# Substitutions in a nanobody against an integrating conjugative element protein

The target is an integrating conjugative element protein from Gammaproteobacteria.

Target sequence: MIKLASFIFLSSVVIADFGSTVDLKHYIGNKQEASKPKQASIESVSKSLENKFPLNTKMNLGKVEQFEVSDKFKTLNMALISDEPAALNWLNRNYDKLKSSGAIIALIKVDTLQNYQQLNSIVTKAGLNLALLDSSIFDGEITSYPVLIQNGMVTQ

Starting nanobody, numbered sequentially along the chain: EVQLVESGGGLVQPGGSLRLSCAASGRIDSGWNQGWFRQAPGQEREFVALIYNLIGVTDYSDSAKGRFTISRDNAKNTVYLQMNSLKPEDTGVYFCAAKLLFSNGTGYWGQGTQVTVSS

A model of the two together, with the target as the first chain:
Amino acid sequence: MIKLASFIFLSSVVIADFGSTVDLKHYIGNKQEASKPKQASIESVSKSLENKFPLNTKMNLGKVEQFEVSDKFKTLNMALISDEPAALNWLNRNYDKLKSSGAIIALIKVDTLQNYQQLNSIVTKAGLNLALLDSSIFDGEITSYPVLIQNGMVTQ
Amino acid sequence: EVQLVESGGGLVQPGGSLRLSCAASGRIDSGWNQGWFRQAPGQEREFVALIYNLIGVTDYSDSAKGRFTISRDNAKNTVYLQMNSLKPEDTGVYFCAAKLLFSNGTGYWGQGTQVTVSS
């Protein structure tokens, strides 16, 4: 909600050998660094959010031939991806198209809170918008990912 | 298994430039991040620059910002560190590193290349 609240956690923890500059282990919600809560309360919230992962999907990672969506999805401008290497490679290949068209990046399969947080930090820094999405809304119509749903079409 | 080989180090005067290269063998794709670290004699190894192969998002230490640029050539499976406006305090052994994006384990390291900035 308030952007200033996010300072508390996006602070990185640098590891001496190969630091991650996007380590969000203290980030849960939108909190300022100066108002950082005690370690125990942060760990309690983090554990609660971790219980919501993995996010899984009935869709299959695979090849998709393009097709027209039903009226229900005609207005979507959204890419469906996972944290799996093939989906990340697809995201990389399609970055310019996704960026220029303003597509929302919907993460429909992700193993851990940490993977989500790292992906979100990377894609936001690259000017994209990531959201978690339960893919069951596509049951019976879209069965494979990664895909772009745009202009009434599913493409890959 | 990944193997990393650095090159391009050397002796340079203050204000000069060098370009380090890190050639990788083995499969490195969008699910990896790669970086440069350096170590001066008697000091701990320190972070210099990082590139996430996912979309090519980069990050830098405070001492590197504005002077150093990390980049990647996917076709050559090689990461570069362009170092401009070099200072004596940049002297050290520069190590290339590579790690899976979501792994908590240690990554792979090169053997290092010496950079010496001296009059």
């Amino acid at each position: 909600m308030i952007k200033l609240a996010s300072f508390i956690f996006l602070s990185s923890v640098v590891i001496a050998d190969f630091g991650s500059t996007v380590d969000l282990k203290h980030y849960i919600g939108n909190k300022q660094e100066a108002s950082k809560p005690k370690q125990a309360s942060i760990e309690s919230v983090s554990k609660s959010l971790e219980n919501k992962f993995p996010l899984n999907t009935k869709m299959n990672l695979g090849k998709v031939e393009q097709f027209e969506v039903s009226d229900k999805f005609k207005t979507l401008n959204m890419a469906l991806i996972s944290d799996e290497p093939a989906a990340l490679n697809w995201l990389n290949r399609n970055y310019d198209k996704l960026k220029s068209s303003g597509a929302i990046i919907a993460l429909i399969k992700v193993d851990t809170l940490q993977n989500y947080q790292q992906l979100n930090s990377i894609v936001t820094k690259a000017g994209l918008n990531l959201a978690l999405l339960d893919s069951s809304i596509f049951d019976g119509e879209i069965t494979s990912y990664p895909v772009l749903i745009q202009n009434g079409m599913v493409t890959q | 298994e990944v193997q990393l080989v650095e090159s391009g180090g050397g002796l340079v005067q203050p204000g000069g430039s060098l370009r380090l290269s890190c050639a990788a063998s083995g499969r490195i794709d969008s699910g990896w991040n790669q970086g440069w670290f350096r170590q001066a004699p008697g000091q701990e190894r320190e972070f210099v620059a990082l590139i996430y192969n996912l979309i090519g998002v980069t990050d830098y230490s405070d001492s590197a910002k504005g002077r150093f640029t990390i980049s990647r050539d996917n076709a050559k499976n090689t990461v570069y560190l362009q170092m401009n406006s070099l200072k004596p305090e940049d002297t050290g052994v520069y190590f290339c590193a590579a790690k899976l994006l979501f792994s908590n384990g240690t990554g792979y390291w090169g053997q290092g290349t010496q950079v010496t900035v001296s009059s």

All structures and binding changes described here are computational predictions, not experimental observations.

## CDR2 position 57 and the CDR3 loop

The first variant combines p.Val57Tyr with p.Lys99Phe and is predicted to impair binding relative to the starting design, which serves as the reference. Binder Val57 rests against target Ile122, Lys125 and Ala126, and binder Lys99 against target Phe18. The aromatic rings may fit these sites poorly, but the variant cannot be placed reliably on the target, and neither substitution is isolated.

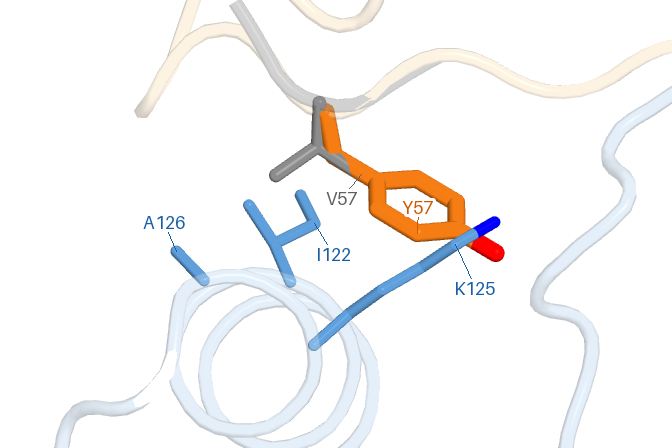
The p.Val57Tyr substitution is overlaid on the reference pose near target Ile122, Lys125 and Ala126, with the old side chain gray, the new one orange and target residues blue. The close-ups each come from a single predicted structure, whose polar contacts are dashed; the description keeps to bonds found in a majority of the models.

On its own, p.Phe102Met is predicted to impair binding. The binder's phenylalanine lies against target Asp83, Asn115, Gln118 and Leu119, whereas methionine yields no dependable model of the complex. Since methionine is also hydrophobic, the broad, rigid shape of the ring probably matters.

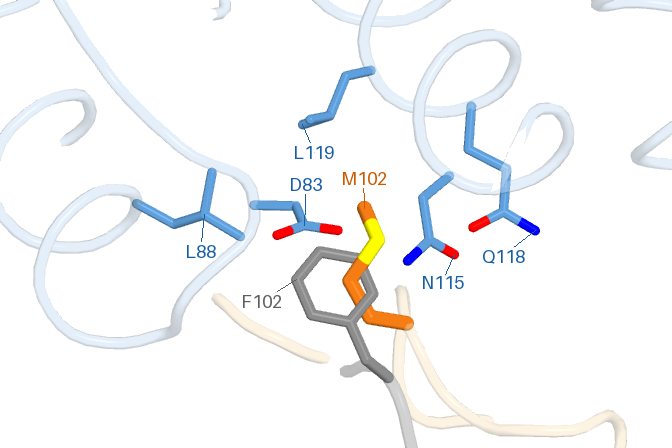
The p.Phe102Met substitution is shown with target Asp83, Leu88, Asn115, Gln118 and Leu119.

At the same position, p.Phe102Gly is predicted to impair binding. Glycine has no side chain to cover the patch around target Leu119, and the binding geometry becomes uncertain. The starting design remains the reference.

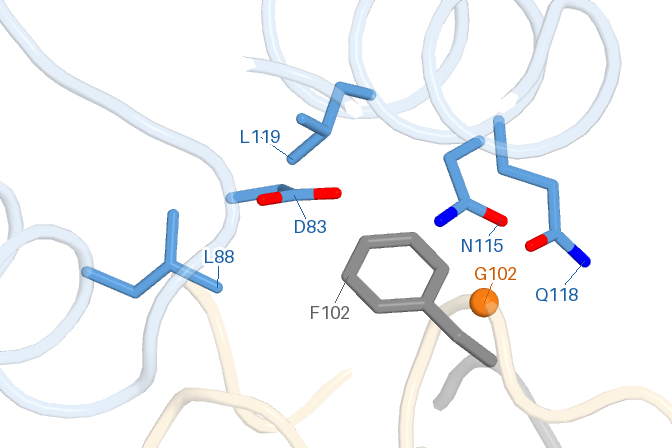
Target Asp83, Leu88, Asn115, Gln118 and Leu119 surround the site of p.Phe102Gly.

## CDR1 position 31

The substitution p.Gly31Asn is predicted to improve binding greatly. Glycine makes no stable target contact, while asparagine touches target Pro85 and Leu88 and forms hydrogen bonds with the Pro85 backbone and with Asn89. The nanobody shifts, and binder Ser30 loses its backbone hydrogen bond to target Asn89. A short amide that can both donate and accept hydrogen bonds appears to suit this helix well enough to outweigh that loss. This variant becomes the reference.

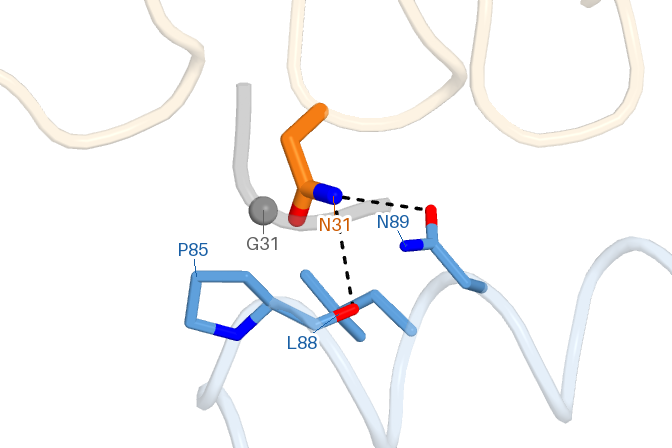
The p.Gly31Asn substitution is shown beside target Pro85, Leu88 and Asn89.

## Loop contacts around target Leu88 and Ile122

Together, p.Leu101Val and p.Phe102Asn in CDR3 are predicted to impair binding severely. Binder Leu101 contacts target Gln118 and Ile122, and in this reference binder Phe102 also reaches target Leu88. The variant has no reliable pose. Shortening both side chains, and making one polar, plausibly removes much of the loop's nonpolar contact.

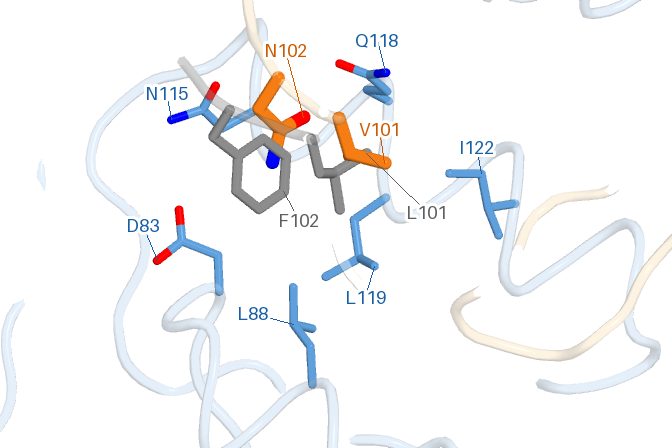
The p.Leu101Val and p.Phe102Asn substitutions appear with target Asp83, Leu88, Asn115, Gln118, Leu119 and Ile122.

The CDR2 pair p.Tyr52Thr and p.Ile55Gly is predicted to impair binding strongly. Binder Tyr52 lies against target Ile122, while binder Ile55 meets target Leu91, Tyr95 and Ala126 and makes a backbone hydrogen bond to Asn92. The smaller replacements probably leave this hydrophobic surface poorly covered, although the modelled complex is too uncertain to show it.

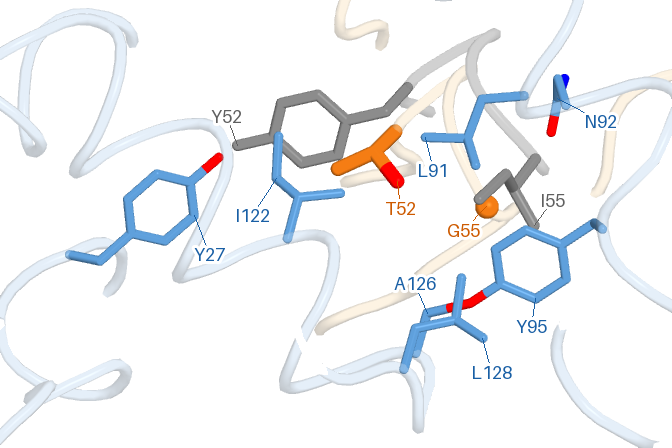
The p.Tyr52Thr and p.Ile55Gly substitutions are drawn with target residues including Leu91, Asn92, Tyr95, Ile122 and Ala126.

Combining p.Asn33Phe in CDR1 with p.Leu54Pro in CDR2 is predicted to impair binding markedly. Binder Asn33 only grazes target Phe18 and Gln118, but binder Leu54 sits among target Leu88, Leu91 and Ile122. Proline could both remove that packing and distort the loop. No trustworthy pose emerges, and this variant cannot separate the two effects.

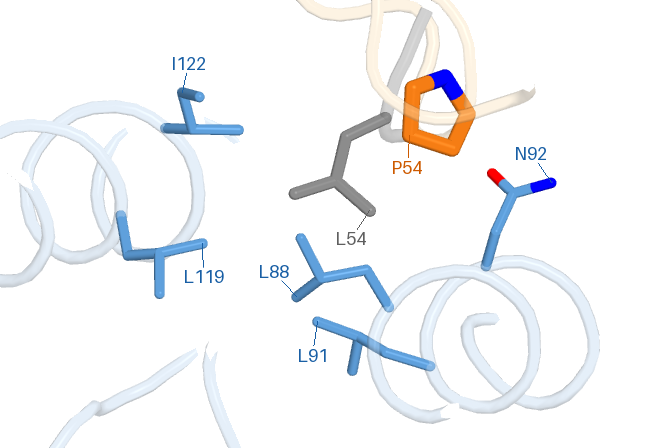
The p.Leu54Pro substitution is overlaid on the reference pose near target Leu88, Leu91, Asn92, Leu119 and Ile122.

A variant carrying p.Leu54Ile and p.Ala97Asp is predicted to impair binding greatly. Binder Ile54 retains target Leu88 and Ile122 but loses Leu91, and Asp97 in CDR3 lacks the alanine's contact with target Phe18. As the nanobody moves, its Tyr52 gains target Gln118 and its Asn31 loses target Leu88. The altered branching at 54, the new charge at 97, or both could be responsible.

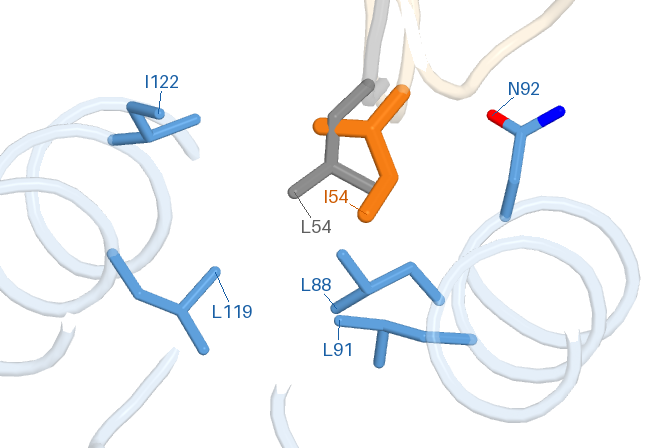
The p.Leu54Ile substitution is shown among target Leu88, Leu91, Asn92, Leu119 and Ile122.

Pairing p.Ser30Glu in CDR1 with p.Tyr52Phe is predicted to impair binding sharply. Binder Ser30 hydrogen-bonds to target Asn89 and touches Asn92, a site where a longer, charged glutamate may not fit. Phenylalanine keeps the ring that meets target Ile122 in the reference but lacks the hydroxyl. Without a reliable pose, the cause remains unresolved.

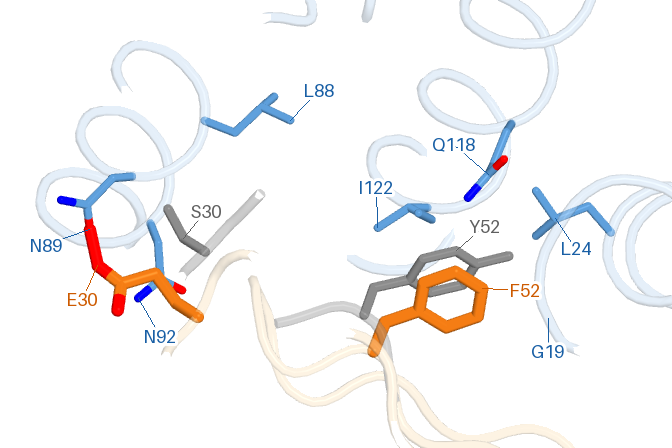
The p.Ser30Glu and p.Tyr52Phe substitutions appear with target residues including Leu88, Asn89, Asn92, Gln118 and Ile122.

## Binder position 33 with positions 55, 52 and 97

The combination of p.Asn33Phe and p.Ile55Leu is predicted to improve binding. Binder Phe33 turns a glancing contact with target Phe18 into packing. Binder Leu55 keeps the isoleucine's contacts and also reaches target Val123. The pose adjusts, giving binder Asn53 a backbone hydrogen bond to target Asn92, while binder Ser30 and Asn31 lose packing against target Asn92 and Leu88, respectively.

Added hydrophobic contact may explain the gain, though neither substitution can be credited alone. The tolerance of Phe33 here suggests that proline was the main liability in its earlier pairing. Both substitutions enter the reference.

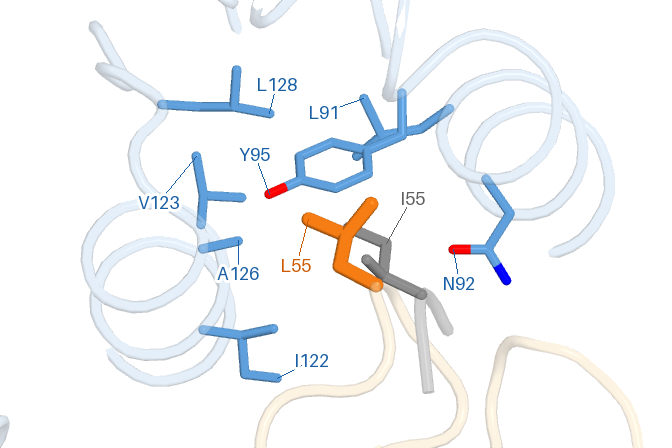
The p.Ile55Leu substitution is shown with target Leu91, Asn92, Tyr95, Ile122, Val123, Ala126 and Leu128.

Introducing p.Phe33Tyr with p.Tyr52Asp is predicted to impair binding severely. Binder residue 33 moves from target Phe18 to Ile122, which binder residue 52 still touches. In the shifted pose, binder Ser30 and Leu55 lose hydrogen bonds to target Asn92, and binder Asn31 leaves target Pro85. New contacts, including those of binder Leu54 with target Leu91 and Asn92, apparently do not compensate. A carboxylate against nonpolar Ile122 may be costly, but its effect is not isolated.

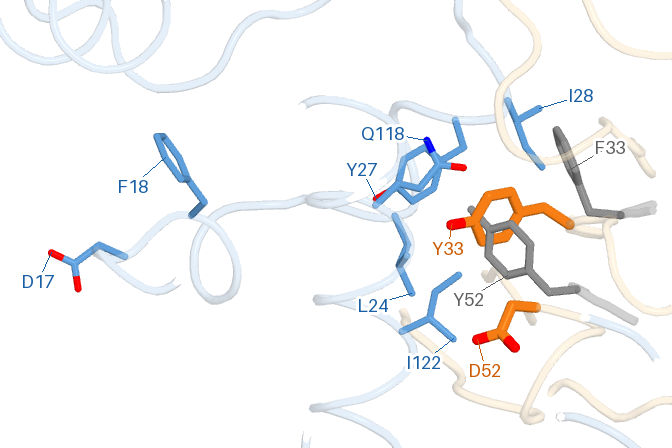
The p.Phe33Tyr and p.Tyr52Asp substitutions are drawn with target residues including Phe18, Gln118 and Ile122.

Jointly, p.Phe33Val and p.Ala97Trp are predicted to improve binding. Both old side chains touch target Phe18, yet neither replacement contacts the target consistently, so their direct contacts do not explain the gain. The nanobody repositions and its Leu54 gains contact with target Leu91, which suggests an indirect effect on how the loops sit. This variant becomes the reference.

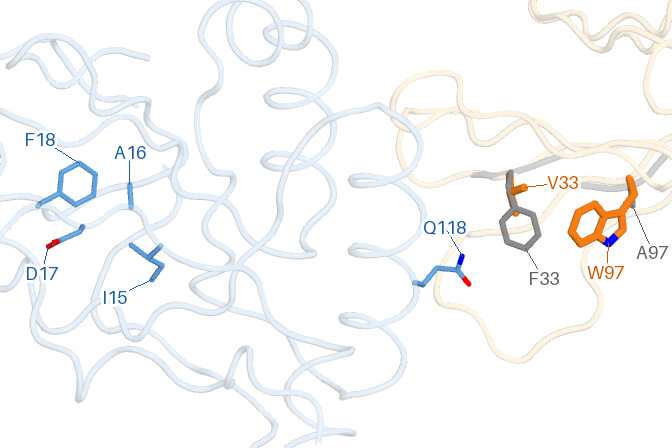
The p.Phe33Val and p.Ala97Trp substitutions appear with target Ile15, Ala16, Asp17, Phe18 and Gln118.

## CDR2 positions 52 to 54 and CDR3 position 102

The single substitution p.Leu54Ser is predicted to impair binding greatly. The binder's leucine bridges target Leu88 and Leu91 on one helix and Ile122 on another, whereas the serine variant has no well-defined placement. A small polar side chain probably cannot fill this hydrophobic site.

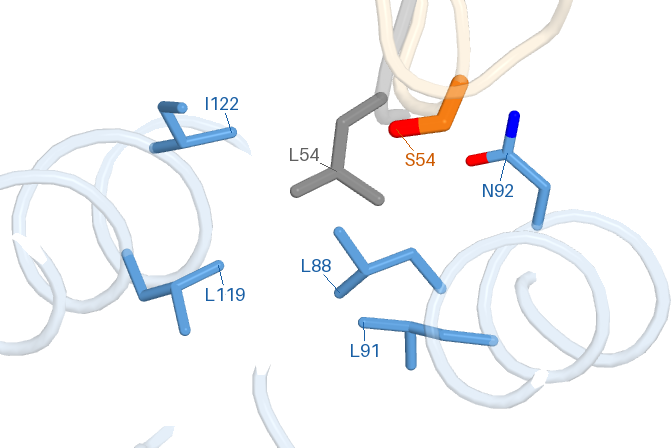
The p.Leu54Ser substitution is overlaid on the reference pose among target Leu88, Leu91, Asn92, Leu119 and Ile122.

With p.Tyr52Asp alongside it, p.Leu54Ser is again predicted to impair binding greatly. In the reference, binder Tyr52 hydrogen-bonds to target Gln118 and rests on Ile122. The variant's contacts cannot be modelled with confidence, and because Ser54 alone causes a large predicted loss, the result says little about Asp52.

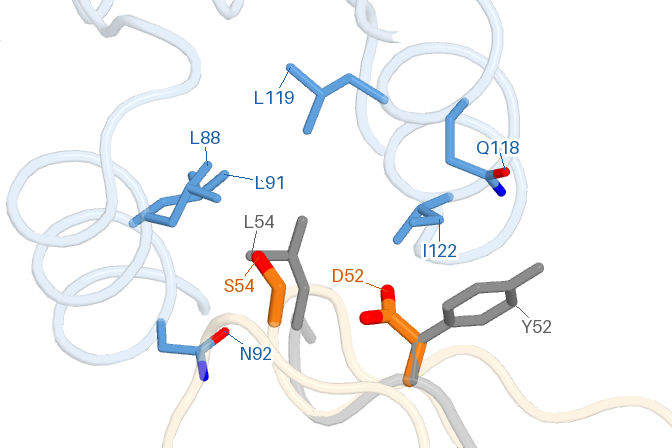
The p.Tyr52Asp and p.Leu54Ser substitutions are overlaid on the reference pose near target residues including Leu88, Leu91, Gln118 and Ile122.

The pair p.Asn53Leu and p.Phe102Thr is predicted to impair binding. Binder Leu53 preserves the backbone hydrogen bond to target Asn92. Binder Thr102 keeps target Asn115 but loses Asp83, Gln118 and Leu119, while binder Leu101 gains a backbone hydrogen bond to target Gln118. Loss of the ring is the likelier cause, in line with the single substitutions at 102.

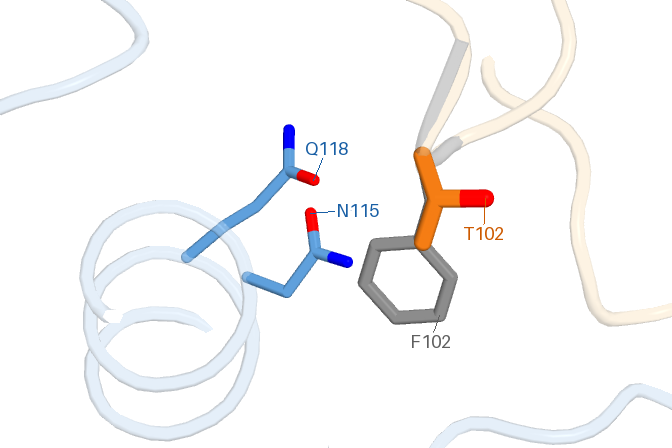
The p.Phe102Thr substitution is shown near target Asn115 and Gln118, with the reference binder overlaid on the variant's pose.

The substitution p.Tyr52Arg is predicted to leave binding essentially unchanged. Arginine retains contact with target Ile122, presumably through its aliphatic stem, but loses the hydrogen bond to target Gln118 and brings a positive charge close to target Lys125. Gains elsewhere may offset this: binder Leu55 reaches target Ile122, and binder Phe102 reaches target Leu88. Binder Leu101 also exchanges packing against target Gln118 for a backbone hydrogen bond. The substitution is not carried forward.

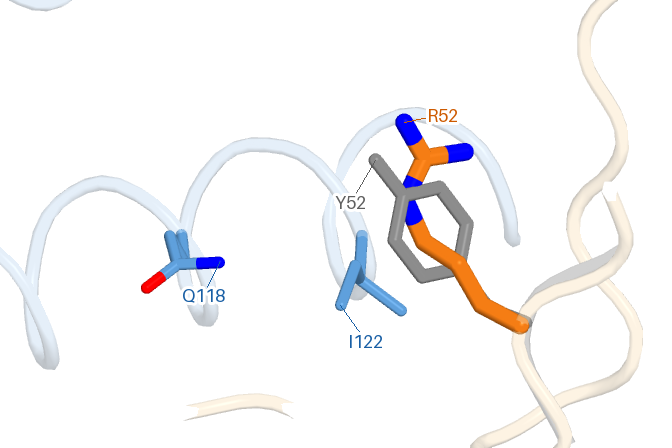
The p.Tyr52Arg substitution is shown beside target Gln118 and Ile122.

## The whole interface

The best design carries p.Gly31Asn, p.Asn33Val, p.Ile55Leu and p.Ala97Trp. Together they are predicted to improve binding greatly over the starting nanobody, and the interface is modelled with confidence.

Final sequence: EVQLVESGGGLVQPGGSLRLSCAASGRIDSNWVQGWFRQAPGQEREFVALIYNLLGVTDYSDSAKGRFTISRDNAKNTVYLQMNSLKPEDTGVYFCWAKLLFSNGTGYWGQGTQVTVSS

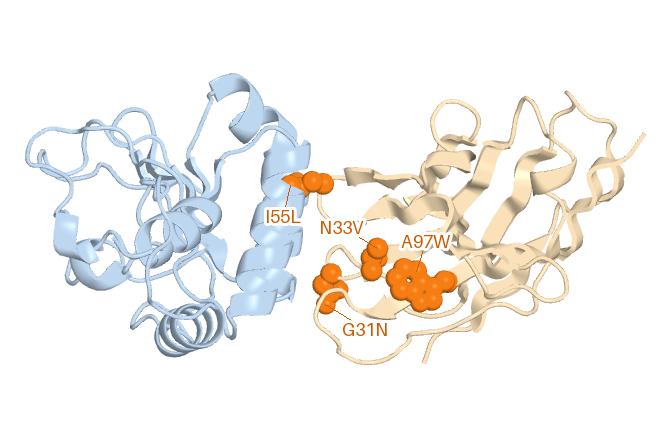
The final complex is shown with the target pale blue, the binder pale orange and the side chains that differ from the start as orange spheres.

The predictions favor a binder that covers the hydrophobic surface of two target helices, one bearing Leu88, Leu91 and Tyr95, the other Leu119, Ile122, Val123 and Ala126. Leucines at binder positions 54 and 55 span these helices, and phenylalanine at 102 covers the patch around target Leu119, supported by binder Val57 and Leu101. Binder position 52 accepts tyrosine or arginine, each offering nonpolar surface to target Ile122.

Around this core, the models favor small polar side chains in CDR1, with Ser30 hydrogen-bonding to target Asn89 and Asn92, and Asn31 against target Pro85. Binder residues 53 and 55 add backbone hydrogen bonds to target Asn92, and binder Asp59 forms a salt bridge with target Lys125. Binder Val33 and Trp97 are favored as a pair, and contact with target Phe18 appears dispensable.

The clearest changes to avoid are a small polar residue at binder position 54 and loss of the ring at 102. Acidic residues at 30, 52 or 97, proline or isoleucine at 54, and glycine at 55 are also disfavored, though that evidence comes only from paired substitutions.